The target, an ABC transporter ATPase from a Crocinitomicaceae bacterium: MESDQIIWQQDADLCAENWSAMSDDSRTWVYFANRALSHQEAQGFLEGLEGFLAGWEAHGKRLEASWRLCGNRLLFIAVNESNAPATGCSIDTSVAYLRKCTNGWENPVDWFDRQSNLYKVGEKWCEASNSDFWALRKSHRISDETEVVNVVHQKMESCRRKVVIPFAMSWHAEMW

The starting design, a 63-residue minibinder: MPSLEDLAEEFIEEVEAAPEDEVFEIVDEAYRRIFHDYVRAPSTEIYEAAKRVMAAARRKLDR

The site on the target included a hydrophobic patch around Trp134, Met175 and Trp176, a mixed stretch from Asp110 to Gln115, and a helix bearing Ile91, Asp92, Val95 and Arg99. The binder met it with its second and third helices and the loop between them.

All structures and outcomes here were computed, by comparing predicted complexes, and none was measured. Each trial edited the best design so far, called the template.

## Trial 1: Phe24 and Ala50

The binder received arginine in place of Phe24 and valine in place of Ala50. Phe24, on the second helix, had rested against the target's Asn130, Ser131, Trp134 and Trp176, while Ala50, on the third, grazed Met175.

The modelled interface deteriorated sharply. Valine reached the target's Trp171, but arginine gave up Asn130 and Trp176, and the binder's Asp28 lost its hydrogen bonds. A charge probably suited this aromatic patch poorly, though either edit could have contributed.

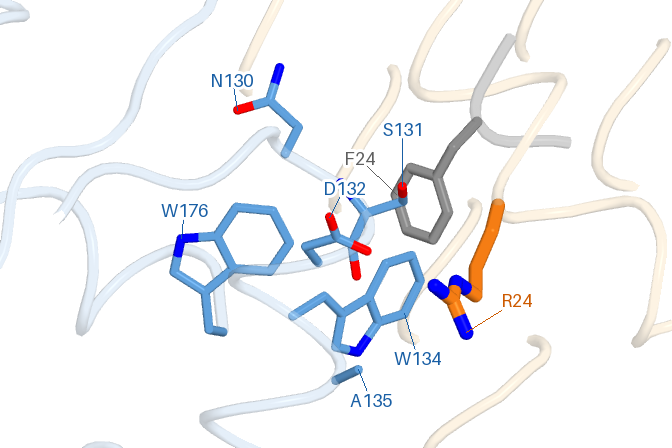
Arginine (orange) in place of Phe24 (gray), with target residues including Ser131, Trp134 and Trp176 in blue. In every panel, a dashed line is a polar contact in that particular model; the text goes by what most predictions agree on, which may be fewer bonds.

## Trial 2: Ser43

Proline went in place of Ser43, which skimmed the target's Gln154 from the start of the third helix. Predicted binding was essentially unchanged, and the edit was not kept. Proline settled against Gln154; it is often tolerated in a helix's first turn, which may explain the neutral result.

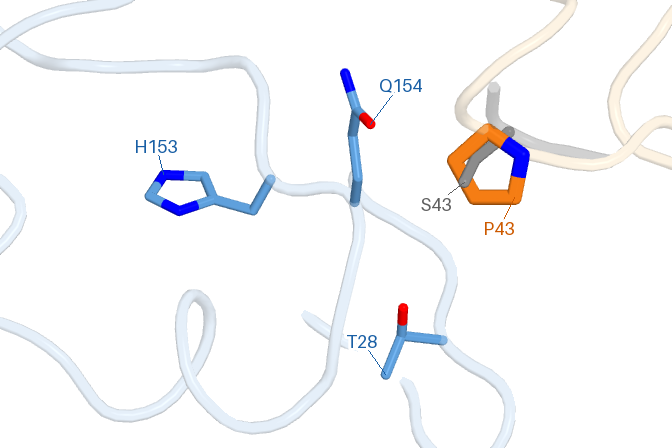
Proline in place of Ser43, with the target's Thr28, His153 and Gln154.

## Trial 3: Phe35

This trial put leucine in place of Phe35, a second-helix residue lying against the target's Arg114. The result was a predicted loss. Leucine still touched Arg114, but the binder's Asp28 and His36 lost hydrogen bonds. An aromatic face can attract arginine's flat, charged end, an interaction leucine probably could not replace.

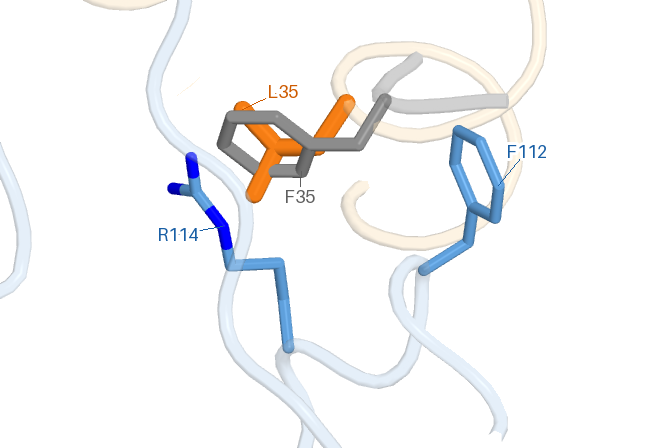
Leucine in place of Phe35, with the target's Phe112 and Arg114.

## Trial 4: Phe24

Methionine in place of Phe24 altered the side chain facing the target's Asn130, Ser131, Trp134 and Trp176. The edit was expected to reduce affinity. Methionine held on to Asn130 and Ser131 but neither tryptophan, suggesting that a flexible chain fitted here less well than a rigid ring.

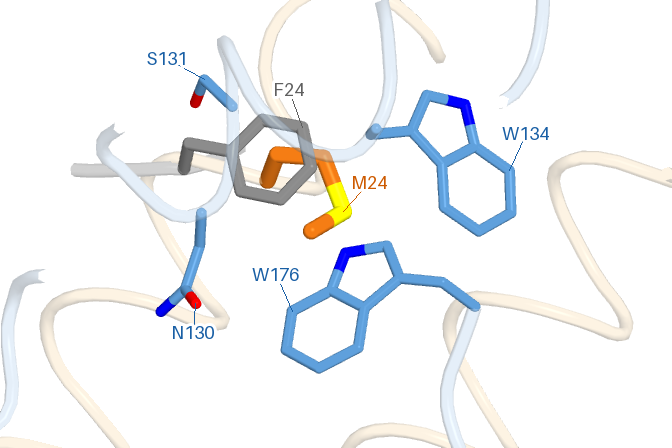
Methionine in place of Phe24, with the target's Asn130, Ser131, Trp134 and Trp176.

## Trial 5: Leu61

Near the end of the third helix, tyrosine went in place of Leu61, which leaned on the target's Trp134. Predicted binding was reduced. Tyrosine touched the same tryptophan and no other contacts changed, leaving the loss unexplained.

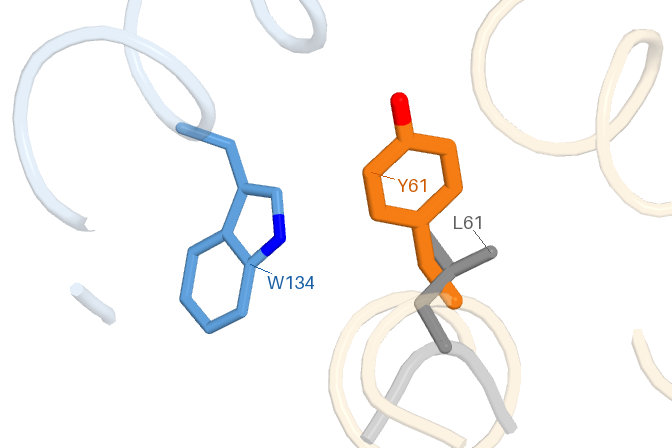
Tyrosine in place of Leu61, with the target's Trp134.

## Trial 6: Tyr31

The edit was methionine in place of the binder's Tyr31, on the second helix, which only brushed the target's Arg114, Gln115, Asn130 and Met175. The modelled interface improved, and this design became the template.

Methionine made just light contact with Arg114 and Met175. Elsewhere, the backbone of the binder's Val39 gained a hydrogen bond to the target's Trp29, while the binder's His36 traded some hydrogen bonding for packing. A slimmer side chain may have let the binder settle differently, but the contacts gave no clear answer.

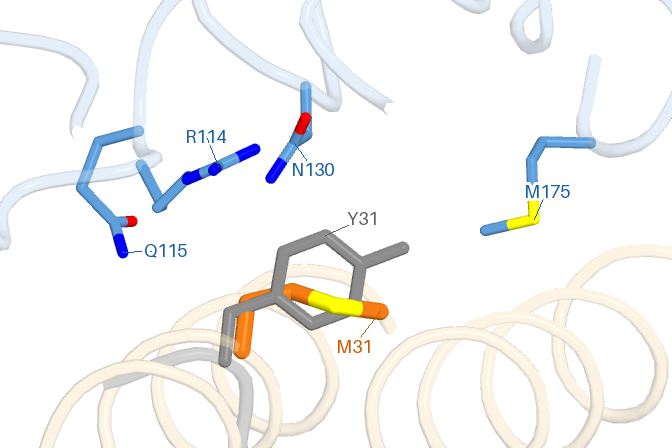
Methionine in place of the binder's Tyr31, with the target's Arg114, Gln115, Asn130 and Met175.

## Trial 7: Phe24 and Val39

Methionine in place of Phe24, at the tryptophan patch, was paired with glutamine in place of Val39, a loop residue nestled against the target's Ile91 and Val95. A large predicted loss followed.

Methionine again missed the tryptophans. Glutamine kept the backbone bond to the target's Trp29 and the contact with Val95, but exchanged Ile91 for the target's Tyr31. A polar amide on this greasy surface may have added to methionine's cost.

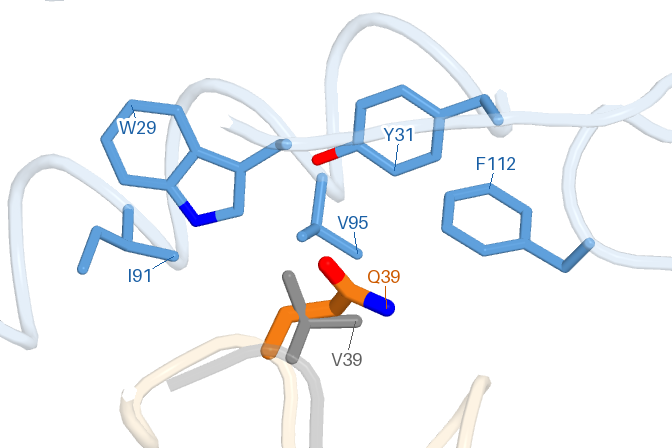
Glutamine in place of Val39, with the target's Trp29, Tyr31, Ile91 and Val95.

## Trial 8: Arg32 and Phe35

The second helix took aspartate in place of Arg32 and glutamine in place of Phe35. Arg32 had formed salt bridges with the target's Asp110 and Asp113, and Phe35 had covered its Arg114. The pair was predicted to diminish binding greatly.

Aspartate found no stable partner, and glutamine scarcely reached the target's Asp113 and Arg114. Turning an acid toward other acids and removing the ring were both plausible causes.

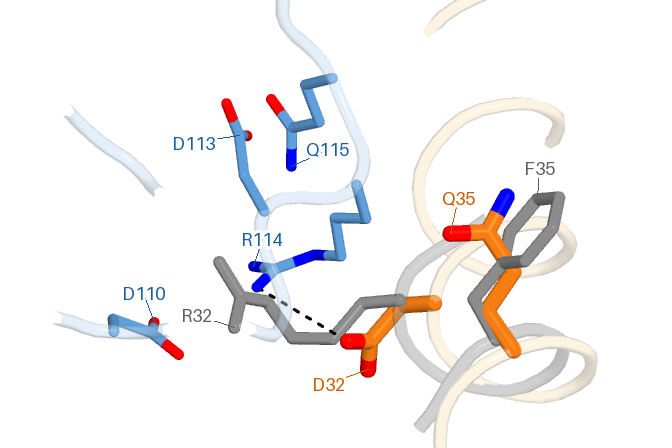
Aspartate in place of Arg32 and glutamine in place of Phe35, with the target's Asp110, Asp113 and Arg114.

## Trial 9: His36 and Arg58

Isoleucine went in place of His36, and lysine in place of Arg58. From the second helix, His36 had touched the target's Phe112 and hydrogen-bonded to its Arg99; from the third, Arg58 had lain along its Trp134. Predicted binding was improved, and both edits entered the template.

Isoleucine kept Phe112 but released Arg99, and lysine stayed on Trp134. The binder's Arg32 now pressed against the target's Phe112 and bonded to its backbone. That may have outweighed Arg32's new closeness to the like-charged Arg99 and the loss of a salt bridge from the binder's Lys51 to the target's Glu174. Neither edit was tested alone.

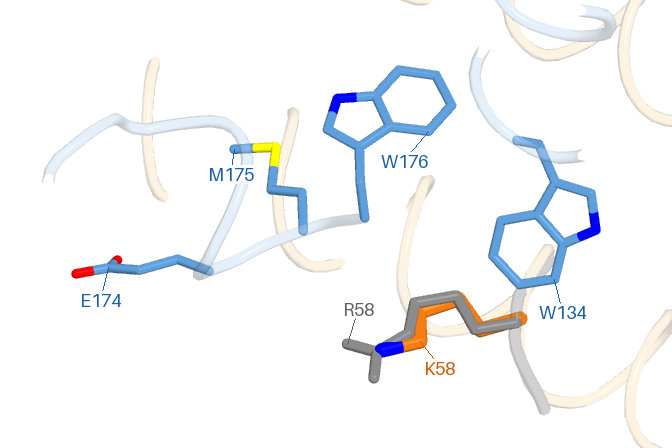
Lysine in place of Arg58, with the target's Trp134, Met175 and Trp176.

## Trial 10: Phe35 and Ser43

Leucine in place of Phe35 came with proline in place of Ser43. The phenylalanine had contacted the target's Arg114 and Val152, and the serine its Gln154. The modelled interface deteriorated badly.

Proline retained Gln154, but leucine lost Val152, and the binder's Arg32 let go of the target's Asp110 and Phe112. The earlier single edits made leucine the likelier cause, although the template had since changed.

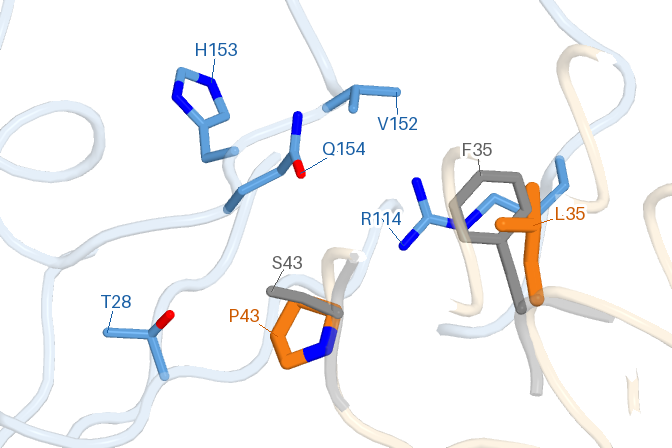
Leucine in place of Phe35 and proline in place of Ser43, with the target's Arg114, Val152 and Gln154.

## Trial 11: Ala50

Lysine was tried in place of Ala50, which now sat against the target's Met175. This was expected to reduce affinity substantially. Lysine lost that contact and brought its positive charge near the target's Arg114, so repulsion, perhaps with crowding, was the likely reason.

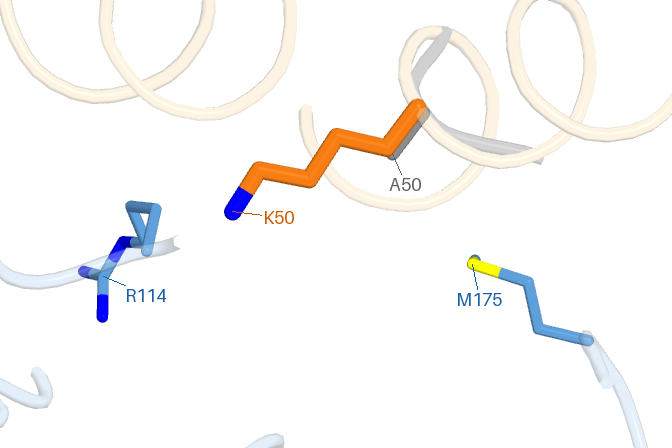
Lysine in place of Ala50, with the target's Arg114 and Met175.

## Trial 12: Phe24

The current template received methionine in place of Phe24, whose ring still met the target's Asn130, Ser131, Trp134 and Trp176. Predicted binding was reduced. This time methionine kept all those partners, so lost contacts could not explain the result. The ring's shape and rigidity probably mattered beyond simple reach.

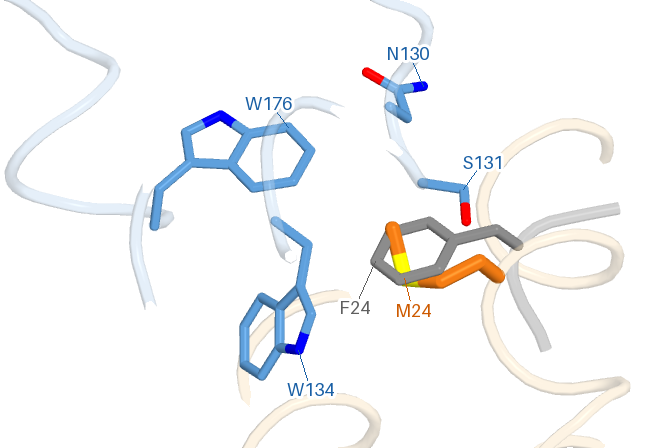
Methionine in place of Phe24, with the target's Asn130, Ser131, Trp134 and Trp176.

## Trial 13: Lys51

Midway along the third helix, tyrosine went in place of Lys51, a neighbour of the target's Met175. The edit was predicted to diminish binding. Tyrosine also touched Met175, but the binder's Arg32, Phe35 and Val39 each lost some packing, hinting that the bulky ring shifted the binder.

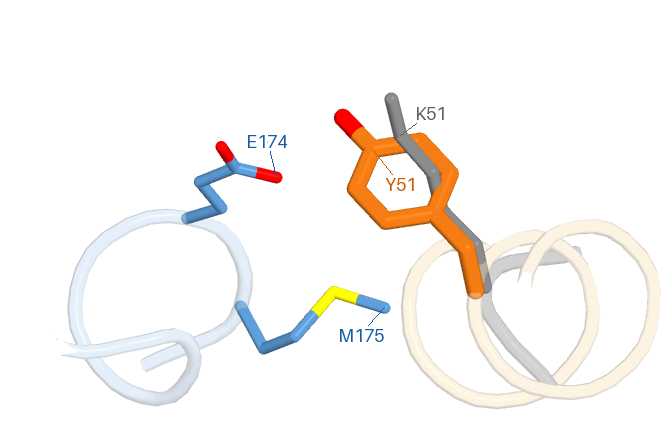
Tyrosine in place of Lys51, with the target's Glu174 and Met175.

## Trial 14: Phe35 and Met54

This trial combined valine in place of Phe35 with phenylalanine in place of Met54. Phe35 had spanned the target's Arg114 and Val152, while Met54, on the third helix, had tucked against its Trp134, Met175 and Trp176. The predicted loss was large.

Valine fell short of Val152. The new ring kept Met175 and Trp176 and added the target's Asn130 and Trp171, but left Trp134. Either change in shape may have spoiled the fit.

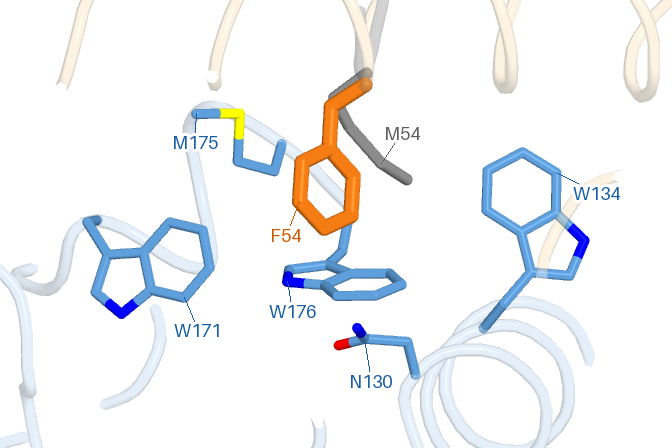
Phenylalanine in place of Met54, with the target's Trp134, Trp171, Met175 and Trp176.

## Trial 15: Phe24 and Asp28

Arginine in place of Phe24, at the tryptophan patch, was joined by histidine in place of Asp28, which had touched the target's Gln115 and hydrogen-bonded to its Asn130. Predicted binding was greatly reduced.

Histidine bonded to both Gln115 and Asn130, but arginine again lost the target's Asn130 and Trp176, and the binder's Arg32 lost its salt bridge. The new polar contacts apparently could not compensate, though histidine's own effect remained unknown.

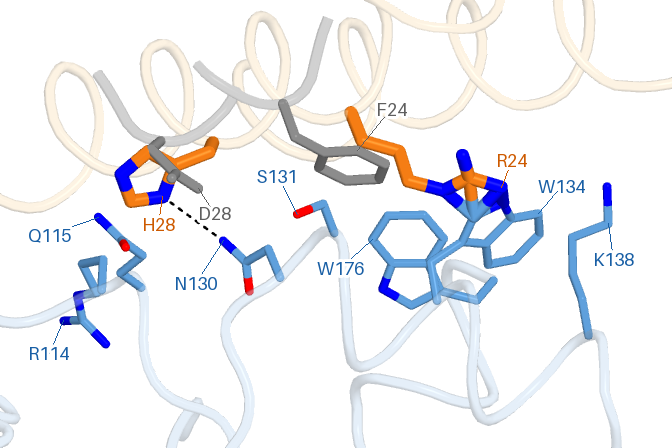
Arginine in place of Phe24 and histidine in place of Asp28, with the target's Gln115, Asn130, Trp134 and Trp176.

## Trial 16: Lys51 and Leu61

Methionine went in place of Lys51 and glutamate in place of Leu61, which had faced the target's Met175 and Trp134, respectively. The modelled interface deteriorated severely.

Those contacts survived and methionine added the target's Glu174, yet the binder's Arg32 came away from the target's Phe112. An acid beside tryptophan, or the removal of a positive charge near Glu174, could have been responsible.

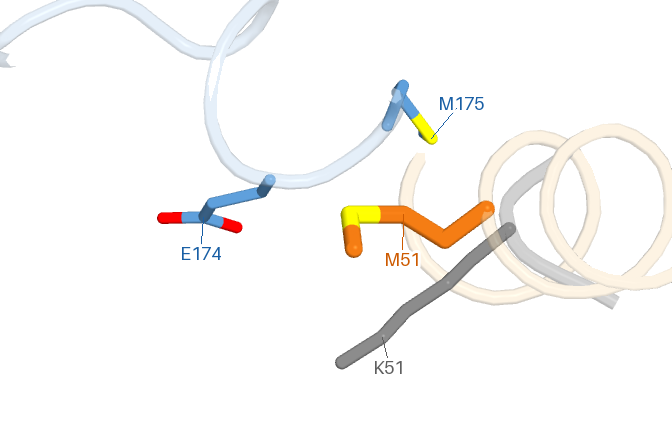
Methionine in place of Lys51, with the target's Glu174 and Met175.

## What this target wants

The best design came from trial 9: MPSLEDLAEEFIEEVEAAPEDEVFEIVDEAMRRIFIDYVRAPSTEIYEAAKRVMAAAKRKLDR

It carried methionine in place of Tyr31, isoleucine in place of His36 and lysine in place of Arg58. Its interface was confidently modelled, with a large predicted gain over the start.

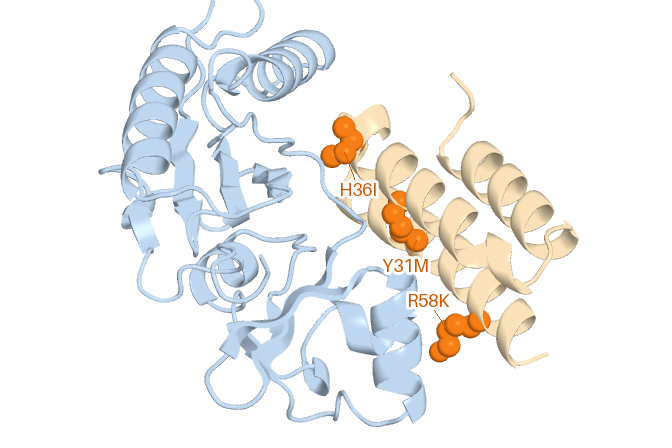
The final complex, with the target pale blue, the binder pale orange and side chains that differ from the start as orange spheres.

The predictions favored aromatic rings at binder positions 24, against the target's Trp134 and Trp176, and 35, against its Arg114 and Val152. Every design that replaced either phenylalanine fared worse. They also favored methionine over tyrosine at 31, and isoleucine at 36 together with lysine at 58.

On less direct evidence from paired edits, they favored a positive Arg32 facing the target's Asp110, a hydrophobic Val39 on its Ile91 and Val95, and a flexible Met54 among its tryptophans. Binder position 50 did best as a small, uncharged alanine, 51 as lysine and 61 as leucine.

The predictions argued against tyrosine at 51 or 61, a positive charge beside the target's Arg114 and, more tentatively, charged replacements for the binder's Phe24 or Leu61. Touching the same target residues was often not enough: the favored side chains also appeared to match them in shape and chemistry.